# Binding a strand edge on a leucine-rich repeat protein

The exposed edge of a β-strand offers backbone hydrogen bonds that almost any sequence could make, so a binder has to find its specificity in the surrounding side chains. The target here was a leucine-rich repeat-containing N-terminal plant-type domain-containing protein from Solanoideae. Its strand edge lay between a largely nonpolar patch and a pair of aspartates, presenting both greasy surface and negative charge.

Target sequence: MDCVKLVFFMLYTFLCQLAFSSSSPHLCPIDQALSLLQFKNMFNINPNASDYCYDISTGVEIQSYPRTLFWNKSTDCCSWDGVHCDKMIGLVIELDLRCSQLQGKFHSNGSLFQLFNLKRLDLSFNNFTGSLISPKFGEFSSLMHLDLLDSGFTGIIPSEICHLSKLRSAYLD

Starting binder, a 71-residue minibinder: MKKKKVYLKSSNYKDAEKYAEIAEKYVKDGKEIILDVDGKYGGRIPVTFPKKGIEFLVKPEQFENVLKLIN

Here is the predicted structure of the unmutated complex.
Amino acid sequence: MDCVKLVFFMLYTFLCQLAFSSSSPHLCPIDQALSLLQFKNMFNINPNASDYCYDISTGVEIQSYPRTLFWNKSTDCCSWDGVHCDKMIGLVIELDLRCSQLQGKFHSNGSLFQLFNLKRLDLSFNNFTGSLISPKFGEFSSLMHLDLLDSGFTGIIPSEICHLSKLRSAYLD
Amino acid sequence: MKKKKVYLKSSNYKDAEKYAEIAEKYVKDGKEIILDVDGKYGGRIPVTFPKKGIEFLVKPEQFENVLKLIN
């Protein structure tokens, strides 16, 4: 193998290594990031929406924090406050927006329901007053935990939620 | 003595037996319901359905709604 062929081979393997490394990051899919940003935009940030938060099991008071405020399209959604992704595949599996100062109506046609891989969803201690508990929560087929405590949701509990096969806990208000 | 279908994990709260009586109306044969009526949860009631492996935490006004739907 002459020196010119060897140099091209070394460059090719180096470029393949760089391309493989670039394609290996466990980044949030862009469609899930956009879905989260559309969801965030349904609400206003209002500290009064989360004026008294506590851990239901311990009674310890929790400080409110506008977790969605710094969500930014230019960053990986798996790094966003309250957003947790599967380490292996980068899909969003947990959304923790407990006590996040969110105020506004929670609409059934919202982009949140496009996050099909959610295992945990916490929307507790926000202000979604005037919102019904949507049957569309039943579309989270992997959901294990749902927390809607003190979030202003009202109405009957849809049968679609009760029939989620992986659901282990539902805190409904 | 009959085998119970509804179990009270805690009975310290004054209305525990009332909620147990309501749950007995909805529990089906071969199913069980566990209630934890102790006042710790802001007046909410942990309701466990062991056969399905699920727990609900509900306000008193939602209690019968959950019983109707899950059993």
């Amino acid at each position: 193998m002459d020196c010119v062929k060897l140099v091209f081979f070394m460059l090719y393997t180096f470029l393949c290594q760089l391309a493989f490394s670039s394609s290996s990051p466990h980044l949030c899919p862009i469609d899930q990031a956009l879905s989260l940003l559309q969801f965030k935009n349904m609400f206003n940030i209002n500290p009064n929406a989360s004026d008294y938060c506590y851990d239901i099991s311990t009674g310890v008071e929790i400080q409110s924090y506008p977790r969605t405020l710094f969500w930014n399209k230019s960053t990986d959604c798996c790094s966003w406050d309250g957003v947790h992704c599967d380490k292996m595949i980068g899909l969003v599996i947990e959304l923790d927006l407990r006590c996040s100062q969110l105020q506004g109506k929670f609409h059934s046609n919202g982009s949140l329901f496009q996050l099909f891989n959610l295992k945990r969803l916490d929307l507790s201690f926000n202000n979604f007053t005037g919102s019904l508990i949507s049957p569309k929560f039943g579309e989270f087929s992997s959901l294990m935990h749902l927390d809607l405590l003190d979030s202003g949701f009202t109405g009957i509990i849809p049968s679609e939620i009760c029939h989620l096969s992986k659901l282990r806990s539902a805190y409904l208000d | 003595m009959k085998k119970k279908k509804v179990y009270l994990k805690s009975s310290n709260y004054k209305d525990a037996e009332k909620y147990a009586e309501i749950a007995e109306k909805y529990v089906k044969d071969g199913k069980e319901i566990i209630l934890d009526v102790d006042g710790k949860y802001g007046g909410r009631i942990p309701v466990t359905f062991p056969k399905k492996g699920i727990e609900f935490l509900v306000k008193p006004e939602q209690f019968e709604n959950v019983l109707k739907l899950i059993n």

The binder's fourth strand paired with the target from Arg168 to Leu172. Its second helix covered the target's Ile157, Ser159 and Cys162, while a loop reached the target's Ile56, Asp150 and Asp173. All structures and binding effects here are model predictions, and experiments might show otherwise.

Each candidate was made from the reference, the best design up to that point, and compared with it. Mutations always refer to the binder.

## The paired strand and neighboring helix

Candidate 1 combined Phe56Met and Asn65Met. Phe56, on the strand, had packed against the target's Cys162, Ala170 and Leu172, and Asn65, on the helix, had hydrogen-bonded to the backbone of target Ile157. The pair was evaluated for binding, and the prediction was strongly unfavorable. No reliable bound arrangement emerged. Losing a rigid ring and a polar anchor together may have been too much, and the starting design remained the reference.

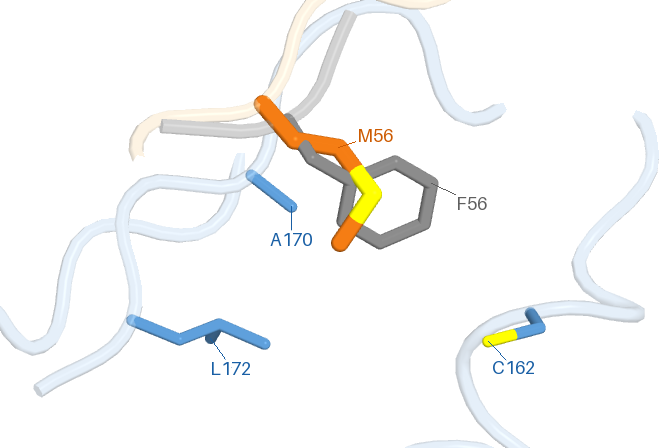
Phe56Met, with the old side chain in gray, the new one in orange and the target's Cys162, Ala170 and Leu172 in blue. These views use one predicted model apiece and draw its polar contacts as dashes; some don't hold up in repeat predictions, and the text doesn't count them.

Candidate 2 carried Leu57Ile and Gln62Lys. Leu57 had paired with the target strand and touched its Leu149 and Tyr171, while Gln62 had rested on target Ile157. With these mutations, the target was predicted to be held more tightly. Ile57 kept the pairing and Tyr171 but lost Leu149. Lys62 added hydrogen bonds to the backbone of target Gly155 and Asp173, although binder Lys59 lost its salt bridge to Asp173. Isoleucine's preference for strands and lysine's reach could both have helped. This became the reference.

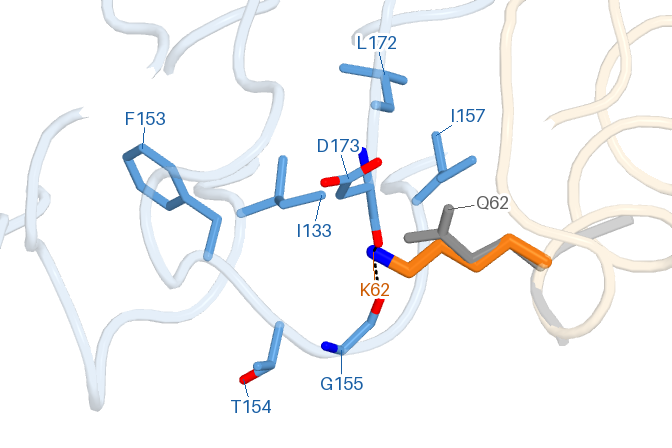
Gln62Lys beside the target's Gly155, Ile157 and Asp173.

Candidate 3 introduced Ile54Tyr and Phe56Tyr. Binder Ile54 had lain against the target's Leu167 and Arg168, and Phe56 against the patch around target Cys162. The substitutions sharply reduced predicted affinity. The binder could not be placed with confidence, so crowding by the larger side chains was only a possible explanation. Neither was kept.

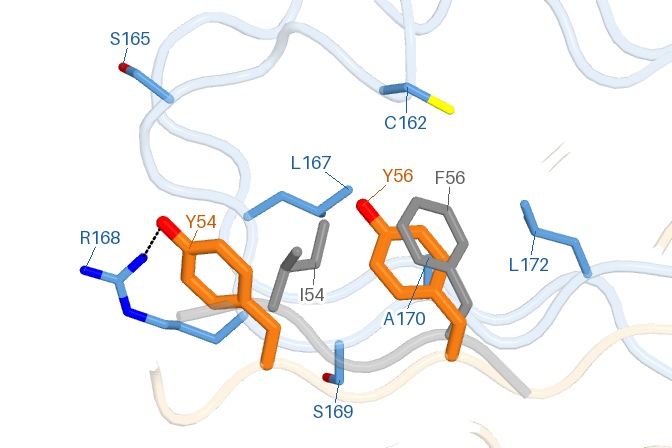
Ile54Tyr and Phe56Tyr near the target's Cys162, Leu167, Arg168 and Ala170.

Candidate 4 changed the helix with Asn65Gln and Ile70Met. Asn65 had packed on and hydrogen-bonded to target Ile157, and Ile70 had touched target Cys162. These mutations were expected to strengthen the complex. Gln65 preserved the hydrogen bond and also reached target Ile156, while Met70 stayed on Cys162. Elsewhere, binder Arg44 gained a hydrogen bond to target Tyr54. Both new residues suit helices better than their predecessors, which may have contributed. Both entered the reference.

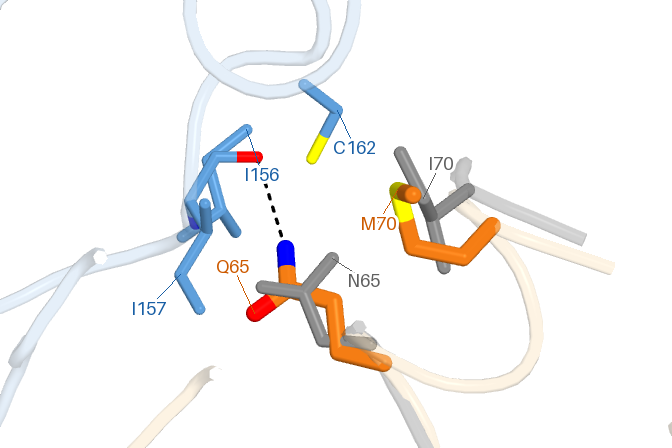
Asn65Gln and Ile70Met with the target's Ile156, Ile157 and Cys162.

Candidate 5 paired Ile54Leu, at the contact with target Leu167 and Arg168, with Gln65Ser, at the contact with target Ile156 and Ile157. Against the reference, its modelled binding was judged about equivalent. Leu54 added target Ser169, whereas Ser65 only grazed Ile157. Either a gain offset a loss or neither mattered much, and the reference stayed unchanged.

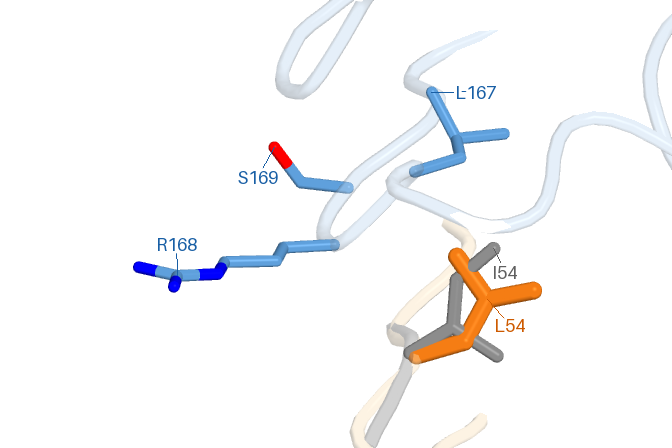
Ile54Leu against the target's Leu167, Arg168 and Ser169.

## The loop facing target Tyr54 and Ile56

Candidate 6 carried Tyr41Pro and Pro46Leu. Tyr41 had packed on the target's Ile56 and Ser57, while Pro46, in the third strand, had no lasting target contact. The computed verdict on binding was favorable. Pro41 settled against target Tyr54 and Ile56, and Leu46 remained out of contact. On the paired strand, binder Glu55 and Ile57 picked up target Ser169 and Leu149, respectively, though some packing was lost elsewhere. Proline may have stiffened the loop while its removal regularized the third strand. Both mutations were carried forward.

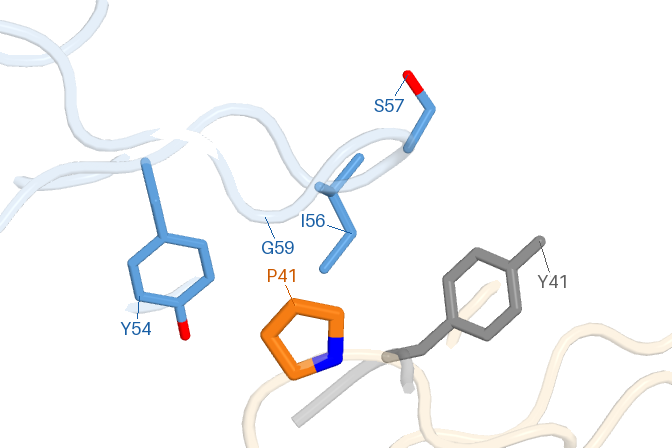
Tyr41Pro near the target's Tyr54, Ile56 and Ser57.

Candidate 7 combined Leu8Val, Val37Leu and Lys40Ile. Leu8, in the first strand, and Val37, in a loop, had made no stable contact with the target, and Lys40 had only brushed target Ile56. Adopting all three was predicted to tighten the hold on the target. Ile40 now packed on Ile56, a plausible gain from matching two nonpolar side chains, although binder Phe56 and Ile57 lost some packing. Val8 and Leu37 stayed off the interface but could have acted through the fold. This candidate became the reference.

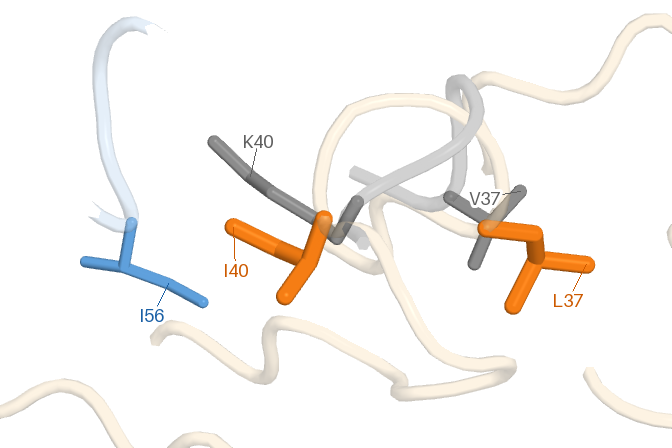
Lys40Ile and Val37Leu, shown with the target's Ile56.

## The strand's side chains and the acidic corner

Candidate 8 introduced Glu55Tyr and Gln65Trp. Glu55 had paired with the backbone of target Arg168 and Ala170, packed on Ser169 and Tyr171, and hydrogen-bonded to Tyr171. Gln65 had engaged target Ile156 and Ile157. The substitutions greatly lowered predicted affinity. Tyr55 retained the glutamate's contacts, while Trp65 kept only Ile156. Serine at 65 had given up even more in candidate 5 without an overall penalty, so aromatic bulk or the lost charge seemed likelier causes. The reference was retained.

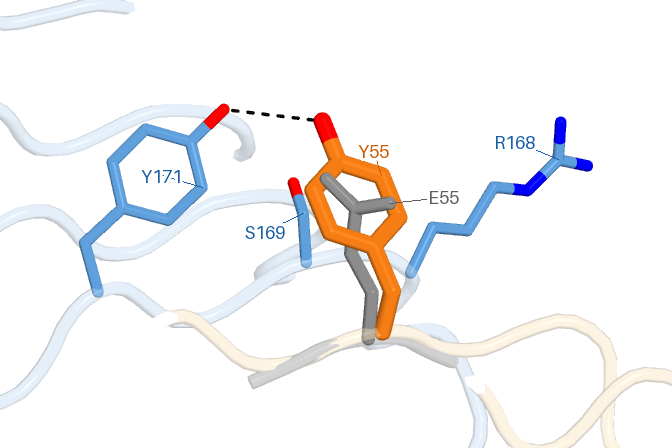
Glu55Tyr alongside the target's Arg168, Ser169 and Tyr171.

Candidate 9 carried Pro41Ile, Glu55Asp and Leu69Ala. Pro41 had touched target Tyr54, Glu55 had reached target Tyr171, and Leu69 had covered target Ile157, Ser159 and Cys162. The set was expected to weaken the complex. Ile41 gained packing and a backbone hydrogen bond with target Ile56, but Asp55 fell short of Tyr171. Ala69 lost Ile157 and Ser159, while gaining a backbone hydrogen bond to target His163. The two shortened side chains probably cost more than these gains returned, and none of the mutations was kept.

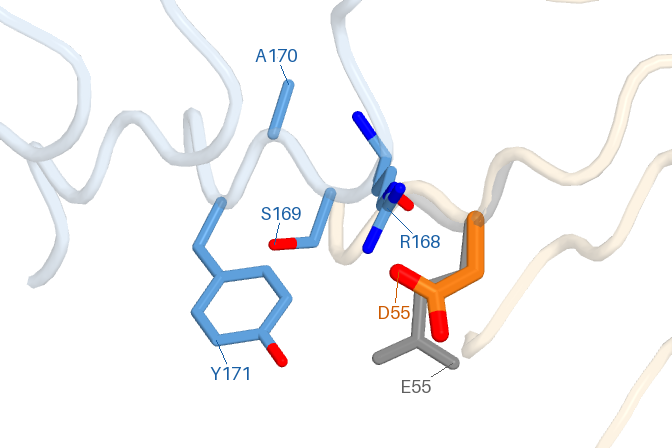
Glu55Asp with the target's Arg168, Ser169, Ala170 and Tyr171.

Candidate 10 combined Arg44Asp with Glu55Asp. Arg44 had formed salt bridges to the target's Asp150 and Asp173 and a hydrogen bond to its Tyr54, while Glu55 had lain on target Ser169 and Tyr171. Compared with the reference, predicted binding was far worse. Asp44 placed negative charge beside Asp173, and Asp55 kept only its backbone pairing. Binder Lys59 regained its salt bridge to Asp173, but Lys62 lost hold of that residue. Turning attraction into repulsion was probably a major cost. The candidate was dropped.

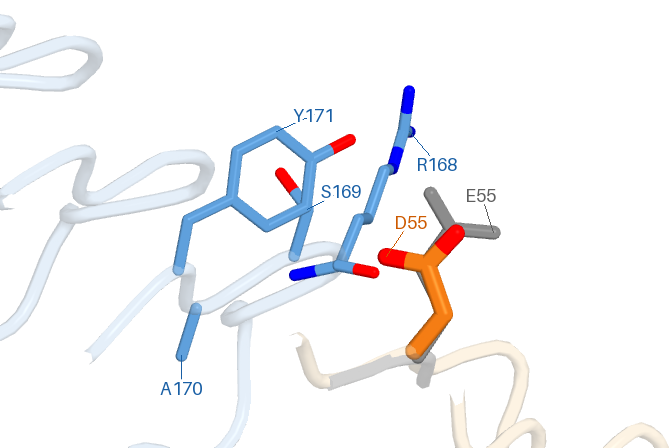
Glu55Asp opposite the target's Arg168 to Tyr171.

Candidate 11 paired Glu55Ala with Phe56Tyr, replacing the side chains that had touched target Ser169 and Tyr171 on one face of the strand and Cys162 and Ala170 on the other. The prediction for binding came out unfavorable. Ala55 made only backbone bonds, and Tyr56 exchanged Cys162 for target Leu172. Either loss could have mattered, and the reference stood. A bound arrangement survived, however, so Tyr56 alone did not necessarily explain candidate 3.

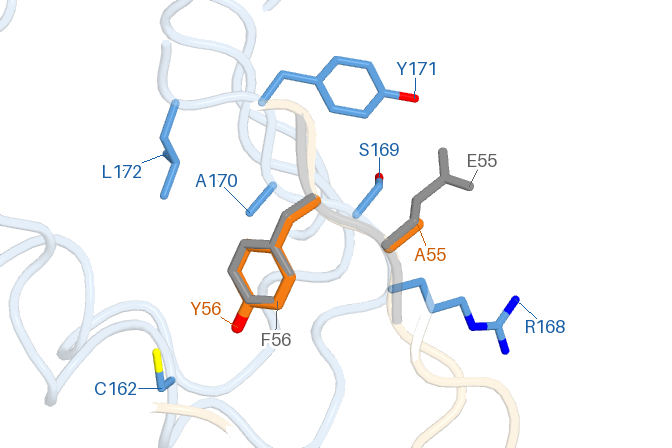
Glu55Ala and Phe56Tyr with the target's Cys162, Ser169, Ala170, Tyr171 and Leu172.

Candidate 12 carried Ile57Leu and Lys62Ser. Ile57 had packed on target Leu149 and Tyr171, and Lys62 had spanned target Ile157 and Asp173. Were these adopted, the target was predicted to be held more weakly. Leu57 kept its contacts and added target Ile56, which binder Ile40 lost. Ser62 hardly reached Ile157 and missed Asp173, making the lysine's removal the likelier cause. Neither mutation was kept.

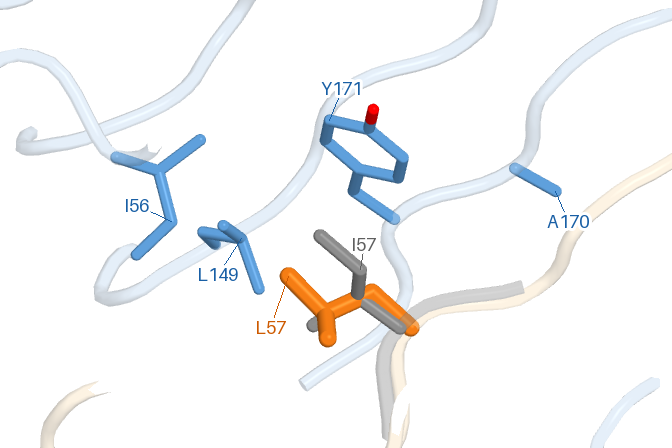
Ile57Leu among the target's Ile56, Leu149, Ala170 and Tyr171.

Candidate 13 altered the same contacts with Ile57Arg and Lys62Asn. These substitutions substantially reduced computed affinity. Arg57 lost target Leu149 and the backbone bond to Asp173, and Asn62 touched only target Ile157. Binder Arg44 also lost its hydrogen bond to target Tyr54. A charged group probably suited the nonpolar surface at Leu149 poorly, compounding the loss of Lys62. The reference was unchanged.

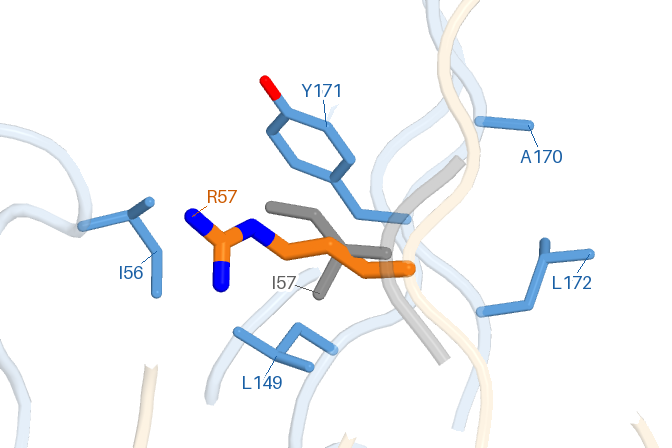
Ile57Arg near the target's Leu149, Ala170, Tyr171 and Leu172.

Candidate 14 introduced Arg44Leu and Gln65Ile, at the salt bridges to target Asp150 and Asp173 and the hydrogen bond to target Ile157. The pair was expected to weaken the complex severely. Leu44 merely packed on Asp173, and Ile65 made no lasting contact. As in candidate 10, the aspartates had lost their arginine partner, which suggested that avoiding repulsion was not enough. A β-branched residue may also have suited the helix poorly. Both mutations were discarded.

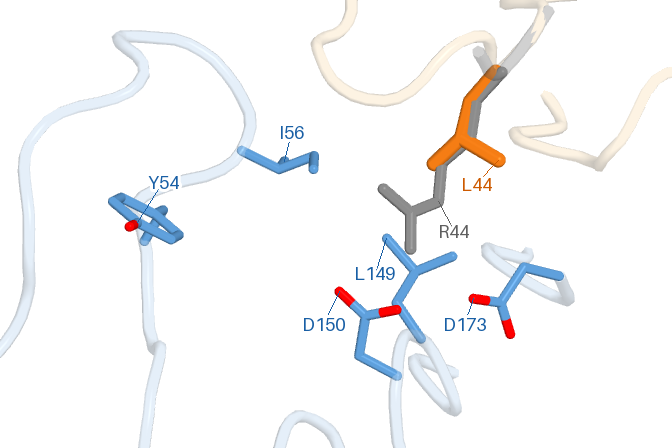
Arg44Leu facing the target's Tyr54, Asp150 and Asp173.

Candidate 15 combined Phe56Thr and Lys62Phe. Phe56 had covered target Cys162 and Ala170, and Lys62 had touched target Ile157 and hydrogen-bonded to the backbone of Asp173. Its modelled binding was judged much worse than the reference's. Thr56 reached only Ala170, and Phe62 lay on Asp173 without a hydrogen bond. The nonpolar patch had probably been left underfilled and the acidic residue poorly partnered, and the candidate was not kept.

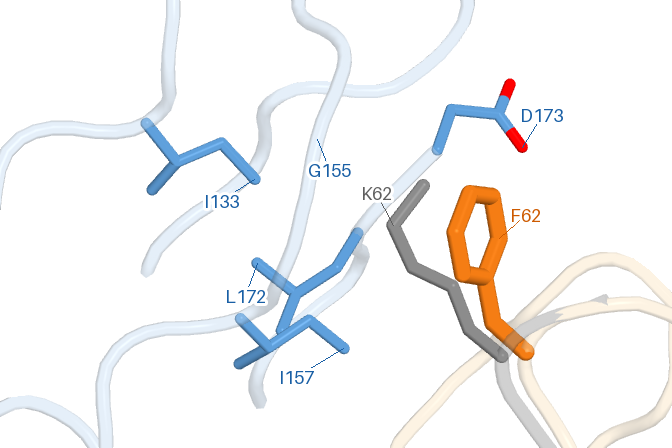
Lys62Phe beside the target's Gly155, Ile157 and Asp173.

Candidate 16 carried Glu55Trp and Lys59Tyr. Glu55 had engaged target Ser169 and Tyr171, and Lys59, in the loop after the strand, had rested on target Asp173. The predicted effect on binding was strongly unfavorable. Trp55 kept its hydrogen bonds but stopped packing on Tyr171, and Tyr59 still touched Asp173. These small contact changes did not explain so large a drop, though the lost charges may have mattered. The reference was retained.

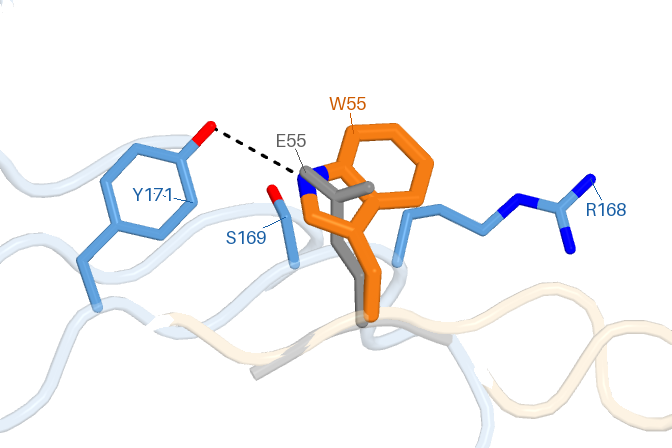
Glu55Trp next to the target's Arg168, Ser169 and Tyr171.

## The whole interface

Candidate 7 was the best design overall, with a confidently modelled interface and far better predicted binding than the start. It carried Leu8Val, Val37Leu, Lys40Ile, Tyr41Pro, Pro46Leu, Leu57Ile, Gln62Lys, Asn65Gln and Ile70Met.

Its sequence: MKKKKVYVKSSNYKDAEKYAEIAEKYVKDGKEIILDLDGIPGGRILVTFPKKGIEFIVKPEKFEQVLKLMN

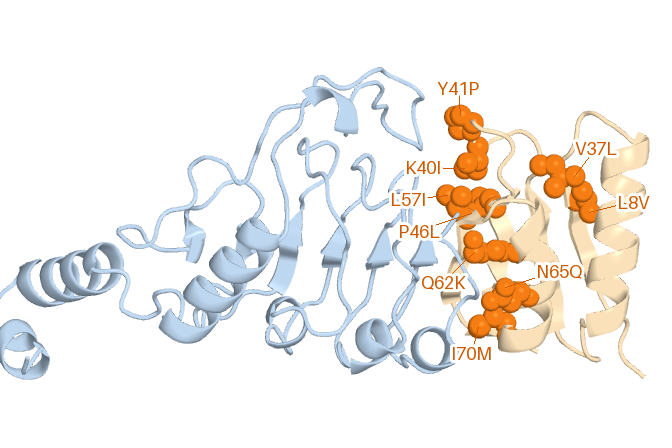
The final complex, with the target in pale blue, the binder in pale orange and side chains that differ from the start as orange spheres.

Because mutations always came in groups, the preferences at individual positions remained inferences. The predictions favored a binder strand paired with the target from Arg168 to Asp173. Along it, they favored an aliphatic residue at 54, glutamate at 55 reaching target Tyr171, phenylalanine at 56 over target Cys162 and Ala170, and an aliphatic residue at 57 against target Leu149.

Around the strand, they favored long, positive side chains facing the target's aspartates: Arg44, Lys62 and, less certainly, Lys59. The helix did best with glutamine at 65, though serine appeared tolerable, and with Leu69 and Met70 over the patch around target Cys162. In the loop, Ile40 and Pro41 provided nonpolar cover for target Ile56 and Tyr54.

The predictions argued against removing positive charge near target Asp150 and Asp173, shortening the binder's side chains at 55, 56, 62 or 69, putting charge at 57, or placing large aromatics at 54, 55 or 65.